# Mutating a nanobody against a DUF1330 protein

The target is a DUF1330 domain-containing protein from an Acidimicrobiales bacterium.

Target sequence: MSTHVLVRYEIIDESAYQRYLELAGPTLAPHGGSLVAKGTETHHFEGGDSLSNFALLEFPNPDAAKAWYASDSYAEAKNARNGAGMMTLSIVES

Starting nanobody, numbered sequentially along the chain: EVQLVESGGGVVQPGGSLRLSCVASRIDISGQLMAWYRQTPGNQRDWLATIFGEVSISYADSVKGRFTVSRDNAKNTVYLQMNSLRPEDTALYYCRDLLYSYWGQGTLVTVSS

Backbone model:
């Protein structure tokens, strides 16, 4: 049993996005988190929006994911994300 | 102790090619989020490429079309194939685990005629 965070995003500034990754990646493990999948839409059968990329994070439970998102260390990564692109993050149960 | 060890650097002429390797020990980097950087004296490390899995790959504009990142999970290794090398590619090259922020010691690439 695990909790996932679905990240959907689009990159405007590749270097700024890489800066975000440098800061955000290390914030996961202290909260039991990890990156389990990452990809890009290559073909649309129907529907969609401008957020063509995804990442799937895994946490032990919803409280861990919420604590991660609210942490000071992730807040620093969020600041580096400004201007890098667009991103949505949500908890999904599976 | 966790180590990332880069190798394959050397001296090449402009237009030449080199293949760098990054081998991990005491950490499993199979499929993981890994990146390549380079550094010239007096400057910050510049991001070059990032790979997750086999197909989630991004490149800095300065190296697109010339550099290719790949991996061999059985060997716990990430590669950087560098083609059409230019004098401005002269630098110390590093690999990095982006999830735990481990760095290698670097391998020197010199492009000169």
């Amino acid at each position: 049993m695990s909790t996932h965070v679905l990240v959907r995003y689009e990159i405007i500034d590749e270097s700024a996005y890489q800066r975000y990754l440098e800061l955000a990646g290390p914030t996961l493990a202290p909260h039991g988190g990890s990156l389990v999948a990452k990809g890009t839409e290559t073909h649309h059968f129907e529907g969609g929006d401008s957020l063509s990329n995804f990442a799937l994070l895994e946490f032990p439970n919803p409280d861990a994911a919420k604590a991660w998102y609210a942490s000071d260390s992730y807040a620093e990564a969020k600041n580096a994300r400004n201007g890098a692109g667009m991103m949505t993050l949500s908890i999904v149960e599976s | 102790e966790v180590q990332l060890v880069e190798s394959g650097g050397g001296v090449v002429q402009p237009g030449g090619s080199l293949r760098l390797s990054c081998v991990a020990s005491r950490i499993d980097i199979s499929g993981q989020l890994m990146a390549w950087y380079r550094q010239t004296p007096g400057n910050q490390r510049d991001w070059l490429a990032t790979i997750f899995g086999e197909v989630s790959i991004s490149y800095a504009d300065s190296v697109k079309g010339r550099f290719t990142v790949s991996r061999d999970n059985a060997k716990n290794t990430v590669y950087l194939q560098m083609n059409s090398l230019r004098p401005e590619d002269t630098a110390l090259y590093y690999c990095r685990d982006l999830l735990y922020s481990y760095w290698g010691q670097g391998t020197l690439v010199t492009v000169s005629s």

Every complex described here is a model, and every binding outcome is a prediction drawn from such models rather than a measurement.

## Step 1: L33W and L99T

In the nanobody, L33 in CDR1 rested against the target's L35, and L99 in CDR3 against its G25. With tryptophan and threonine in their places, computed binding went down. The variant could not be placed reliably, so its contacts are unknown. Tryptophan may have been too bulky, or threonine too short and polar to cover the helix at G25.

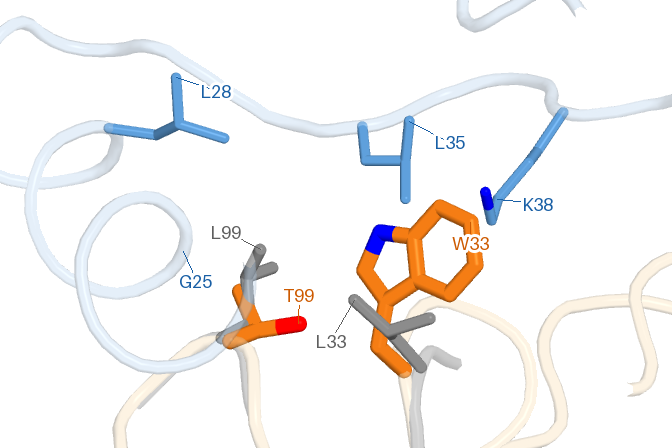
L33W and L99T laid onto the earlier pose near target G25, L28, L35 and K38, with old side chains gray, new ones orange and target residues blue. The close-ups each come from a single predicted structure, whose polar contacts are dashed; the text follows the consensus of the predictions, so the two can differ.

## Step 2: F52Y and Y100H

The binder's F52, in CDR2, lay along the target strand from L35 to K38, while Y100 in CDR3 touched the target's A29. This pair of mutations ranked worse than the starting design and gave no dependable pose. Both add polarity at nonpolar contacts, which may be costly unless the polar group finds a hydrogen-bond partner.

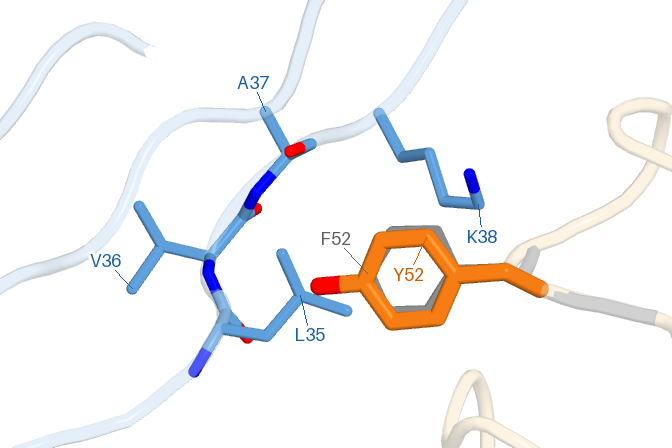
F52Y laid onto the earlier pose beside target L35, V36, A37 and K38.

## Step 3: D28T and S58E

D28, in the binder's CDR1, had no lasting contact with the target, and S58 in CDR2 hydrogen-bonded to the target's E14. The variant outperformed the start in silico and became the running best, carrying both mutations forward.

T28 also stayed off the target. E58 formed a salt bridge with the target's K38 and a hydrogen bond with its Q18, while the binder's L33 gained contact with target L21. These gains plausibly outweighed the repulsion between E58 and the nearby target E14, though an indirect effect of D28T cannot be excluded.

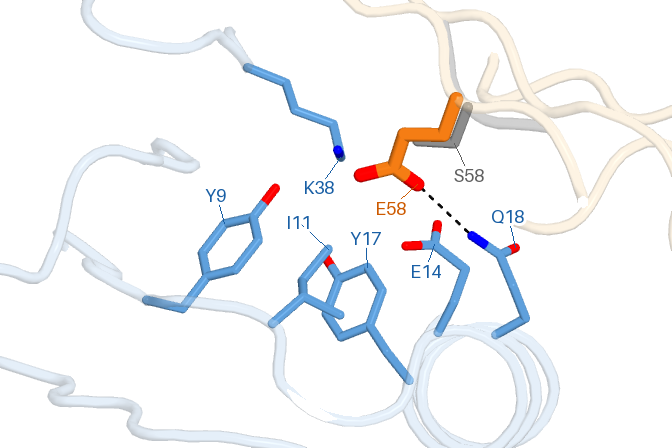
S58E among target residues including E14, Q18 and K38.

## Step 4: E54K and S56D

Both positions lie in CDR2, where E54 made no steady contact and S56 leaned on the target's K38. Computed binding fell sharply, and the step 3 design remained the running best. No trustworthy pose emerged. The new lysine may have been unwelcome in a loop facing K38, or D56 may have crowded too much negative charge beside the binder's E58.

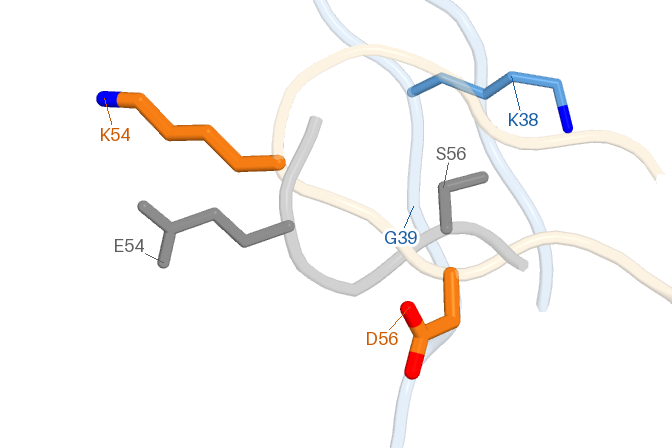
E54K and S56D laid onto the earlier pose near target K38 and G39.

## Step 5: L99F and Y100S

In the running best, the binder's L99 touched target G25 and L35, and Y100 only grazed A29. Enlarging the first and shrinking the second gave a variant that underperformed in silico. Its placement was uncertain, but moving bulk between neighbors could have spoiled the fit of CDR3 against the helix.

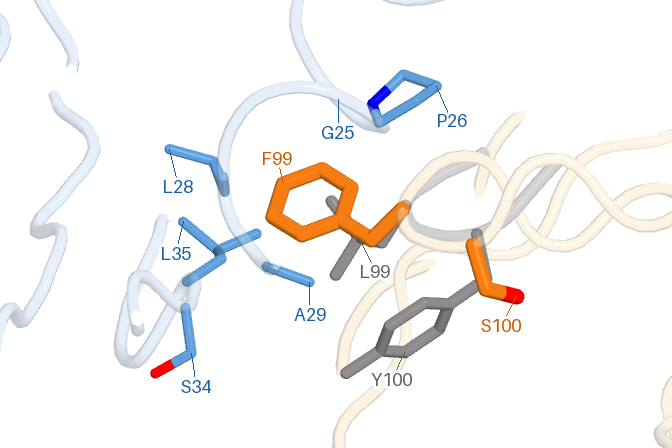
L99F and Y100S near target G25, P26, A29 and L35.

## Step 6: S56D, E58S and Y100F

These mutations moved an acid within CDR2 and removed a hydroxyl from CDR3. Beforehand, S56 touched the target's K38, E58 bonded to K38 and Q18 while sitting near E14, and Y100 brushed A29. The variant ranked worse. With no reliable pose, contacts cannot show which change was responsible.

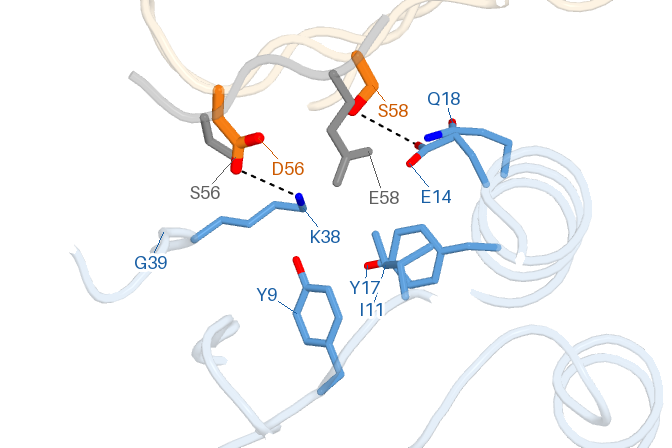
S56D and E58S near target E14, Q18 and K38.

## Step 7: F52M and S56Q

The binder's F52 covered target L35 through K38, and S56 also met K38. Replacing them with methionine and glutamine sent computed binding far down and left the pose unresolved. A flexible methionine may cover a strand less well than a flat, rigid ring.

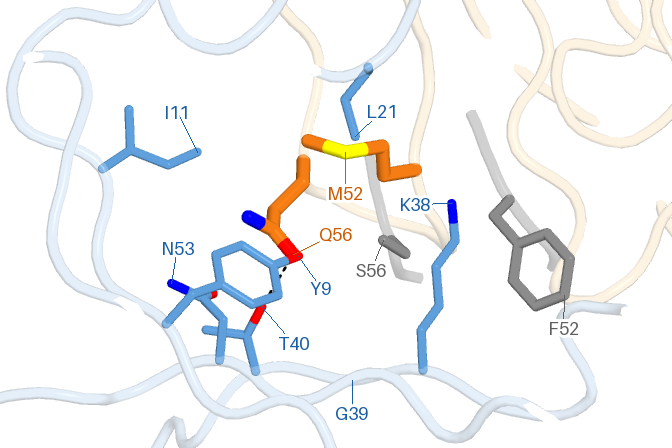
F52M and S56Q near target Y9, L21, K38 and G39.

## Step 8: G31A, S56D and E58S

G31 in CDR1 made glancing contact with the target's L35. S56 lay against K38, and E58 paired with K38 and Q18 close to the like-charged E14. This variant ranked far better and became the running best, with all three mutations retained.

D56 now lay against K38 and formed a salt bridge with it, and the restored S58 hydrogen-bonded to E14 again. A31 had no steady contact, and the binder's L33 and F52 lost touch with target L21 and V36, respectively. The likely benefit was keeping a partner for K38 while relieving the repulsion at E14.

However, step 6 had the same CDR2 changes and ranked worse. Either Y100F hurt there, or G31A helped here, perhaps by stiffening CDR1, or both.

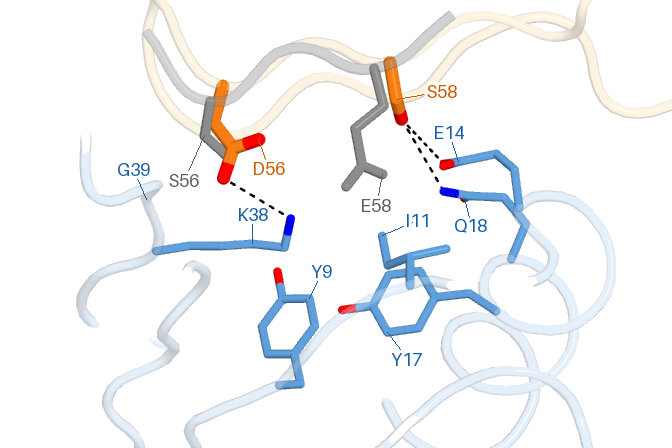
S56D and E58S with target residues including E14, Q18 and K38.

## Step 9: E54K and S101N

The binder's E54 had no steady partner, whereas S101 in CDR3 sat against the target's P26. Computed binding went down.

Neither new residue held a contact. Elsewhere, the binder's D56 gained a hydrogen bond to target Y9, K64 a salt bridge to E14, and L33 a contact with L21. But W47, F52 and R96 lost their packing against target E14, A37 and E22, respectively. This suggests a shifted binder, whose gains did not repay its losses.

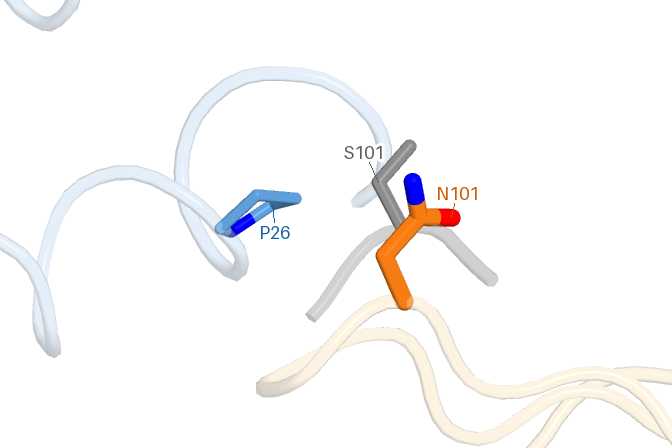
S101N beside target P26.

## Step 10: E54K, Y100F and S101N

This step combined the previous pair with Y100F. In the running best, E54 was free of the target, Y100 touched its A29 and S101 its P26. The variant ranked far worse.

None of the three new residues kept a steady contact. The binder's Q32, L33 and F52 picked up target L35, L21 and Y9, but Y37, W47 and F52 lost packing against E22, E14 and A37. Since only Y100F separates this variant from step 9, the tyrosine hydroxyl seems to matter, at least in this background. That fits step 6, although no hydrogen bond from Y100 to the target explains it.

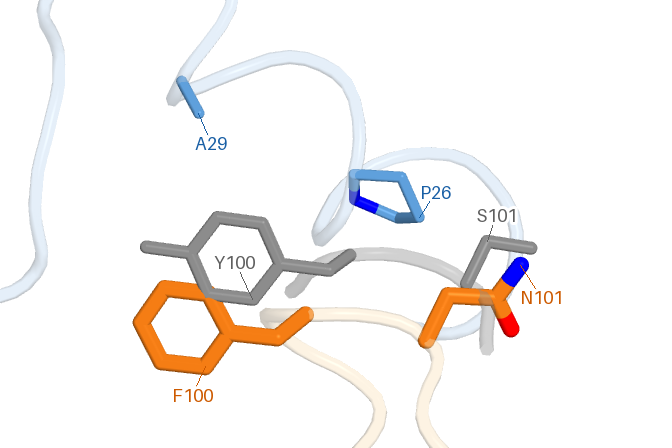
Y100F and S101N near target P26 and A29.

## Step 11: L33M, F52M and S58I

The binder's L33 and F52 shared the target's L35, with F52 also reaching A37 and K38, and S58 bonded to E14. The triple mutant underperformed badly in silico and had no settled pose. Isoleucine cannot replace serine's side-chain hydrogen bond, and two methionines may have loosened the fit on the strand.

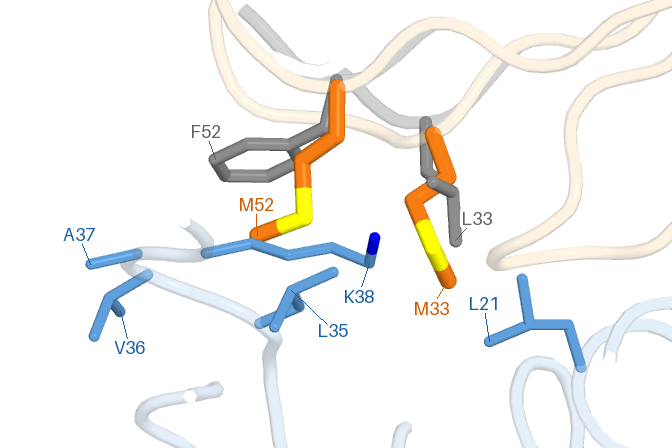
L33M and F52M laid onto the earlier pose near target L21 and L35 through K38.

## Step 12: F52I and S101F

Here the binder's ring against target L35, A37 and K38 became isoleucine, and its serine against P26 became phenylalanine. Computed binding dropped steeply, with no credible placement. Isoleucine keeps the hydrophobicity but not the flat shape, and a ring may be too large beside P26.

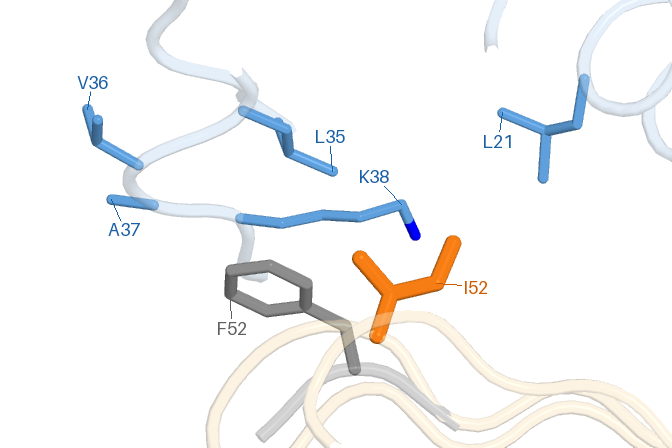
F52I laid onto the earlier pose near target L21 and L35 through K38.

## Step 13: D56L and R96H

D56 held the salt bridge to the target's K38, and R96 in CDR3 rested against its E22. The variant ranked far below the running best. Its pose was uncertain, but both mutations remove a charge that complements a target neighbor, a plausible cause.

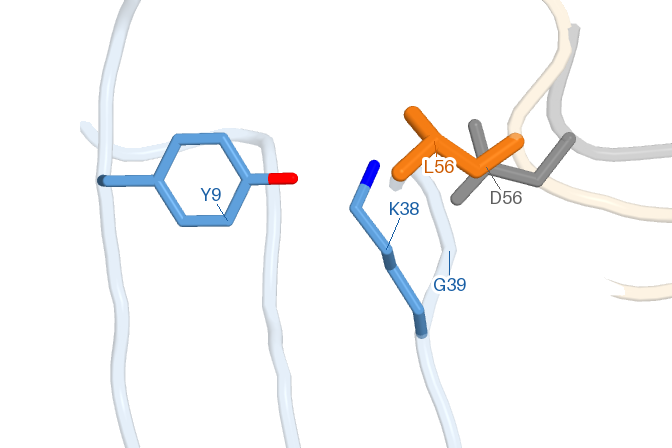
D56L laid onto the earlier pose near target Y9, K38 and G39.

## Step 14: F52M, D56V and L98P

The binder's F52 and D56 both engaged the target strand at K38, while L98 in CDR3 lightly brushed L21, E22, G25 and P26. Computed binding went down a long way, and no firm pose was found. Losing the ring, losing the acid or constraining CDR3 with proline could each have contributed.

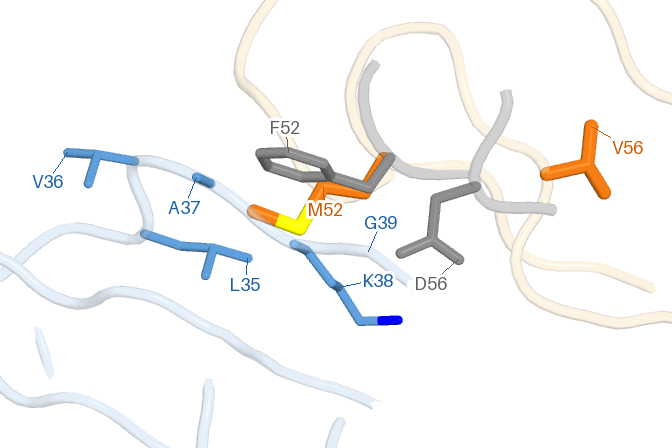
F52M and D56V laid onto the earlier pose along target L35 through G39.

## Step 15: L99W and S101D

In CDR3, L99 spanned the target's G25 and L35, and S101 met its P26. The variant strongly underperformed in silico and could not be positioned with confidence. Tryptophan may not fit between helix and strand, and proline offers aspartate no compensating charge.

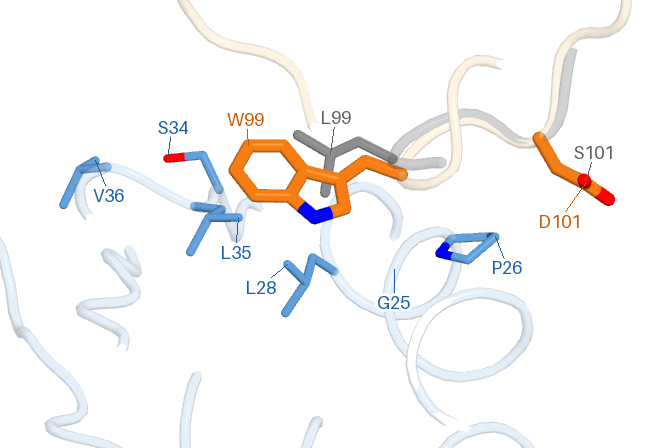
L99W and S101D laid onto the earlier pose near target G25, P26, L28 and L35.

## Step 16: D56E and S58T

Each mutation added one carbon, to the binder's D56 that paired with target K38 and to its S58 that bonded to E14. The result ranked far worse.

E56 made no steady contact, and T58 merely skimmed target I11, E14 and Q18. The binder's K64 gained a salt bridge to E14 and L33 touched L21, while R96 left E22. Both original polar interactions vanished despite the conserved chemistry, suggesting that length and shape matter here.

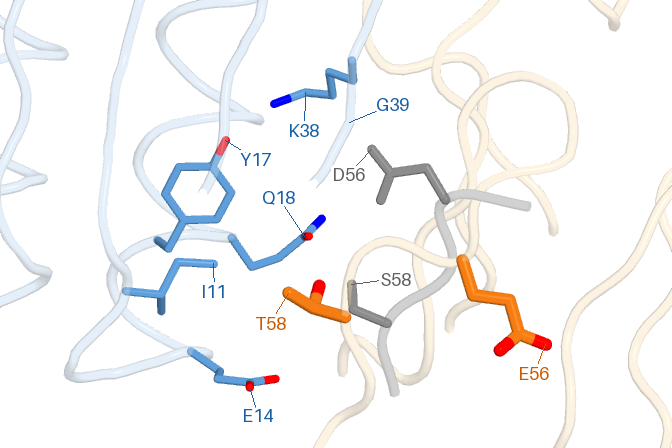
D56E and S58T near target I11, E14, Q18 and K38.

## Step 17: F52R and S58H

The binder's F52 lay over target L35, A37 and K38, and S58 hydrogen-bonded to E14. With arginine and histidine there, computed binding was much lower and the pose indeterminate. Arginine would bring positive charge toward K38, and histidine may be too large to bond as serine did.

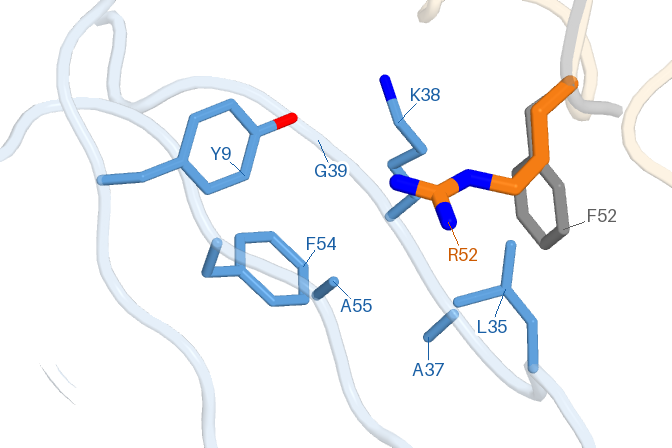
F52R laid onto the earlier pose near target Y9, L35, A37 and K38.

## Step 18: D56F, R96H and L99F

Before mutation, the binder's D56 paired with target K38, R96 touched E22, and L99 contacted G25 and L35. The variant ranked far worse.

F56 nestled against target Y17, L21 and K38, F99 moved to L28, A29, G33 and S34, and H96 had no steady partner. The binder's L33 reached L21 and K64 formed a salt bridge with E14, which W47 no longer touched. The new packing apparently could not make up for the lost K38 salt bridge and the altered CDR3 contacts.

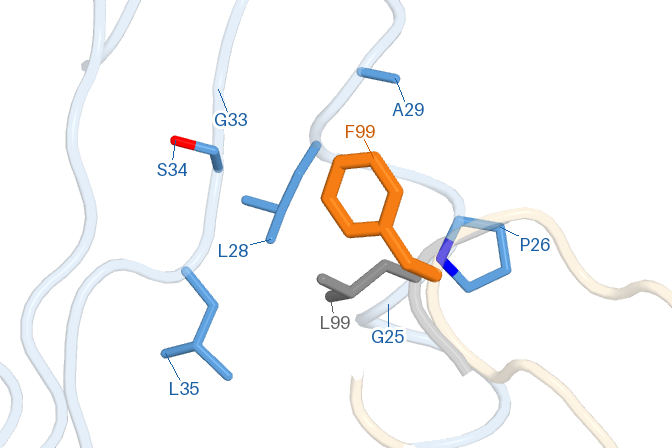
L99F near target G25, L28, A29, G33, S34 and L35.

## Step 19: F52Y, L98I and S101D

The binder's F52 covered target L35, A37 and K38, L98 skirted the helix from L21 to P26, and S101 touched P26. This combination underperformed by a wide margin in silico, without a dependable pose. F52Y and S101D had each appeared in a poorer variant before, consistent with a cost for added polarity at these contacts, though L98I may share the blame.

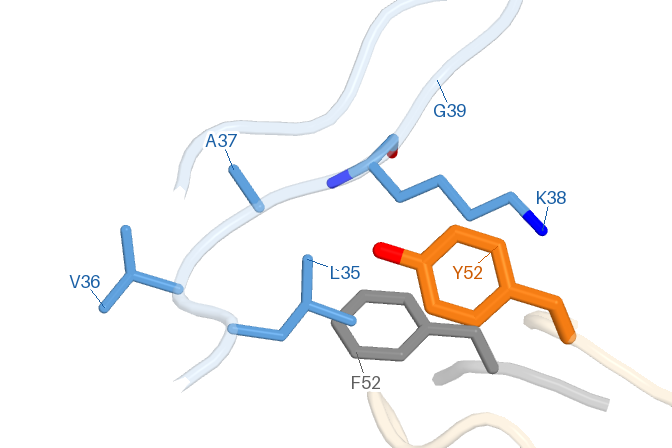
F52Y beside target L35 through G39.

## The overall best design

The step 8 design was the best overall, ranking far better than the start with a moderately confident predicted interface. It carries D28T, G31A and S56D, with position 58 back to serine.

Final sequence: EVQLVESGGGVVQPGGSLRLSCVASRITISAQLMAWYRQTPGNQRDWLATIFGEVDISYADSVKGRFTVSRDNAKNTVYLQMNSLRPEDTALYYCRDLLYSYWGQGTLVTVSS

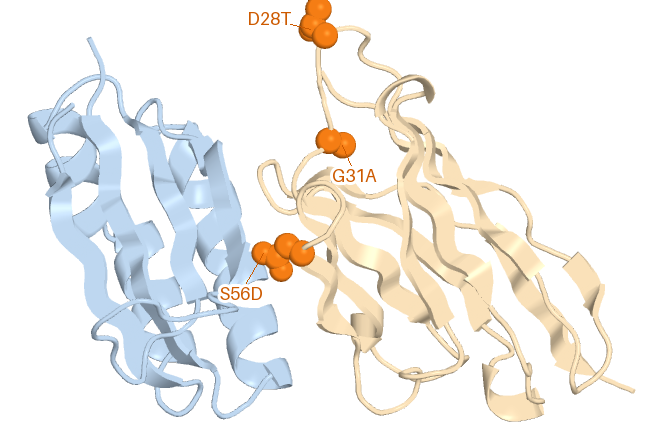
The whole final complex, with the target pale blue, the binder pale orange and side chains that differ from the start as orange spheres.

## What this target wants from a binder

The predictions favor a short acid at binder position 56, facing the target's K38, together with serine at 58 to hydrogen-bond to E14. An acid near K38 featured in both improvements, and the better arrangement avoided a like charge beside E14. T28 and A31 accompanied these gains without steady target contacts, so their roles remain unclear.

On the target strand, the models favor leucine at 33 against L35 and phenylalanine at 52 across L35, A37 and K38. Every variant replacing F52 ranked worse, though always with other mutations present. Along the helical face, they favor R96 beside E22, leucine at 99 against G25 and nearby L35, tyrosine at 100 against A29, and a small serine at 101 against P26. The unmutated Y37, W47 and T50 complete the interface, with Y37 bonding to E22, W47 covering E14 and Q18, and T50 bonding to Q18.

The predictions discourage lysine at 54, larger aromatics at 33 or 99, bulk or charge at 101, and hydrophobic replacements for D56. Because mutations came in groups, these cautions are inferences. Even conservative swaps, and variants that gained new contacts, ranked worse when the existing interactions were lost.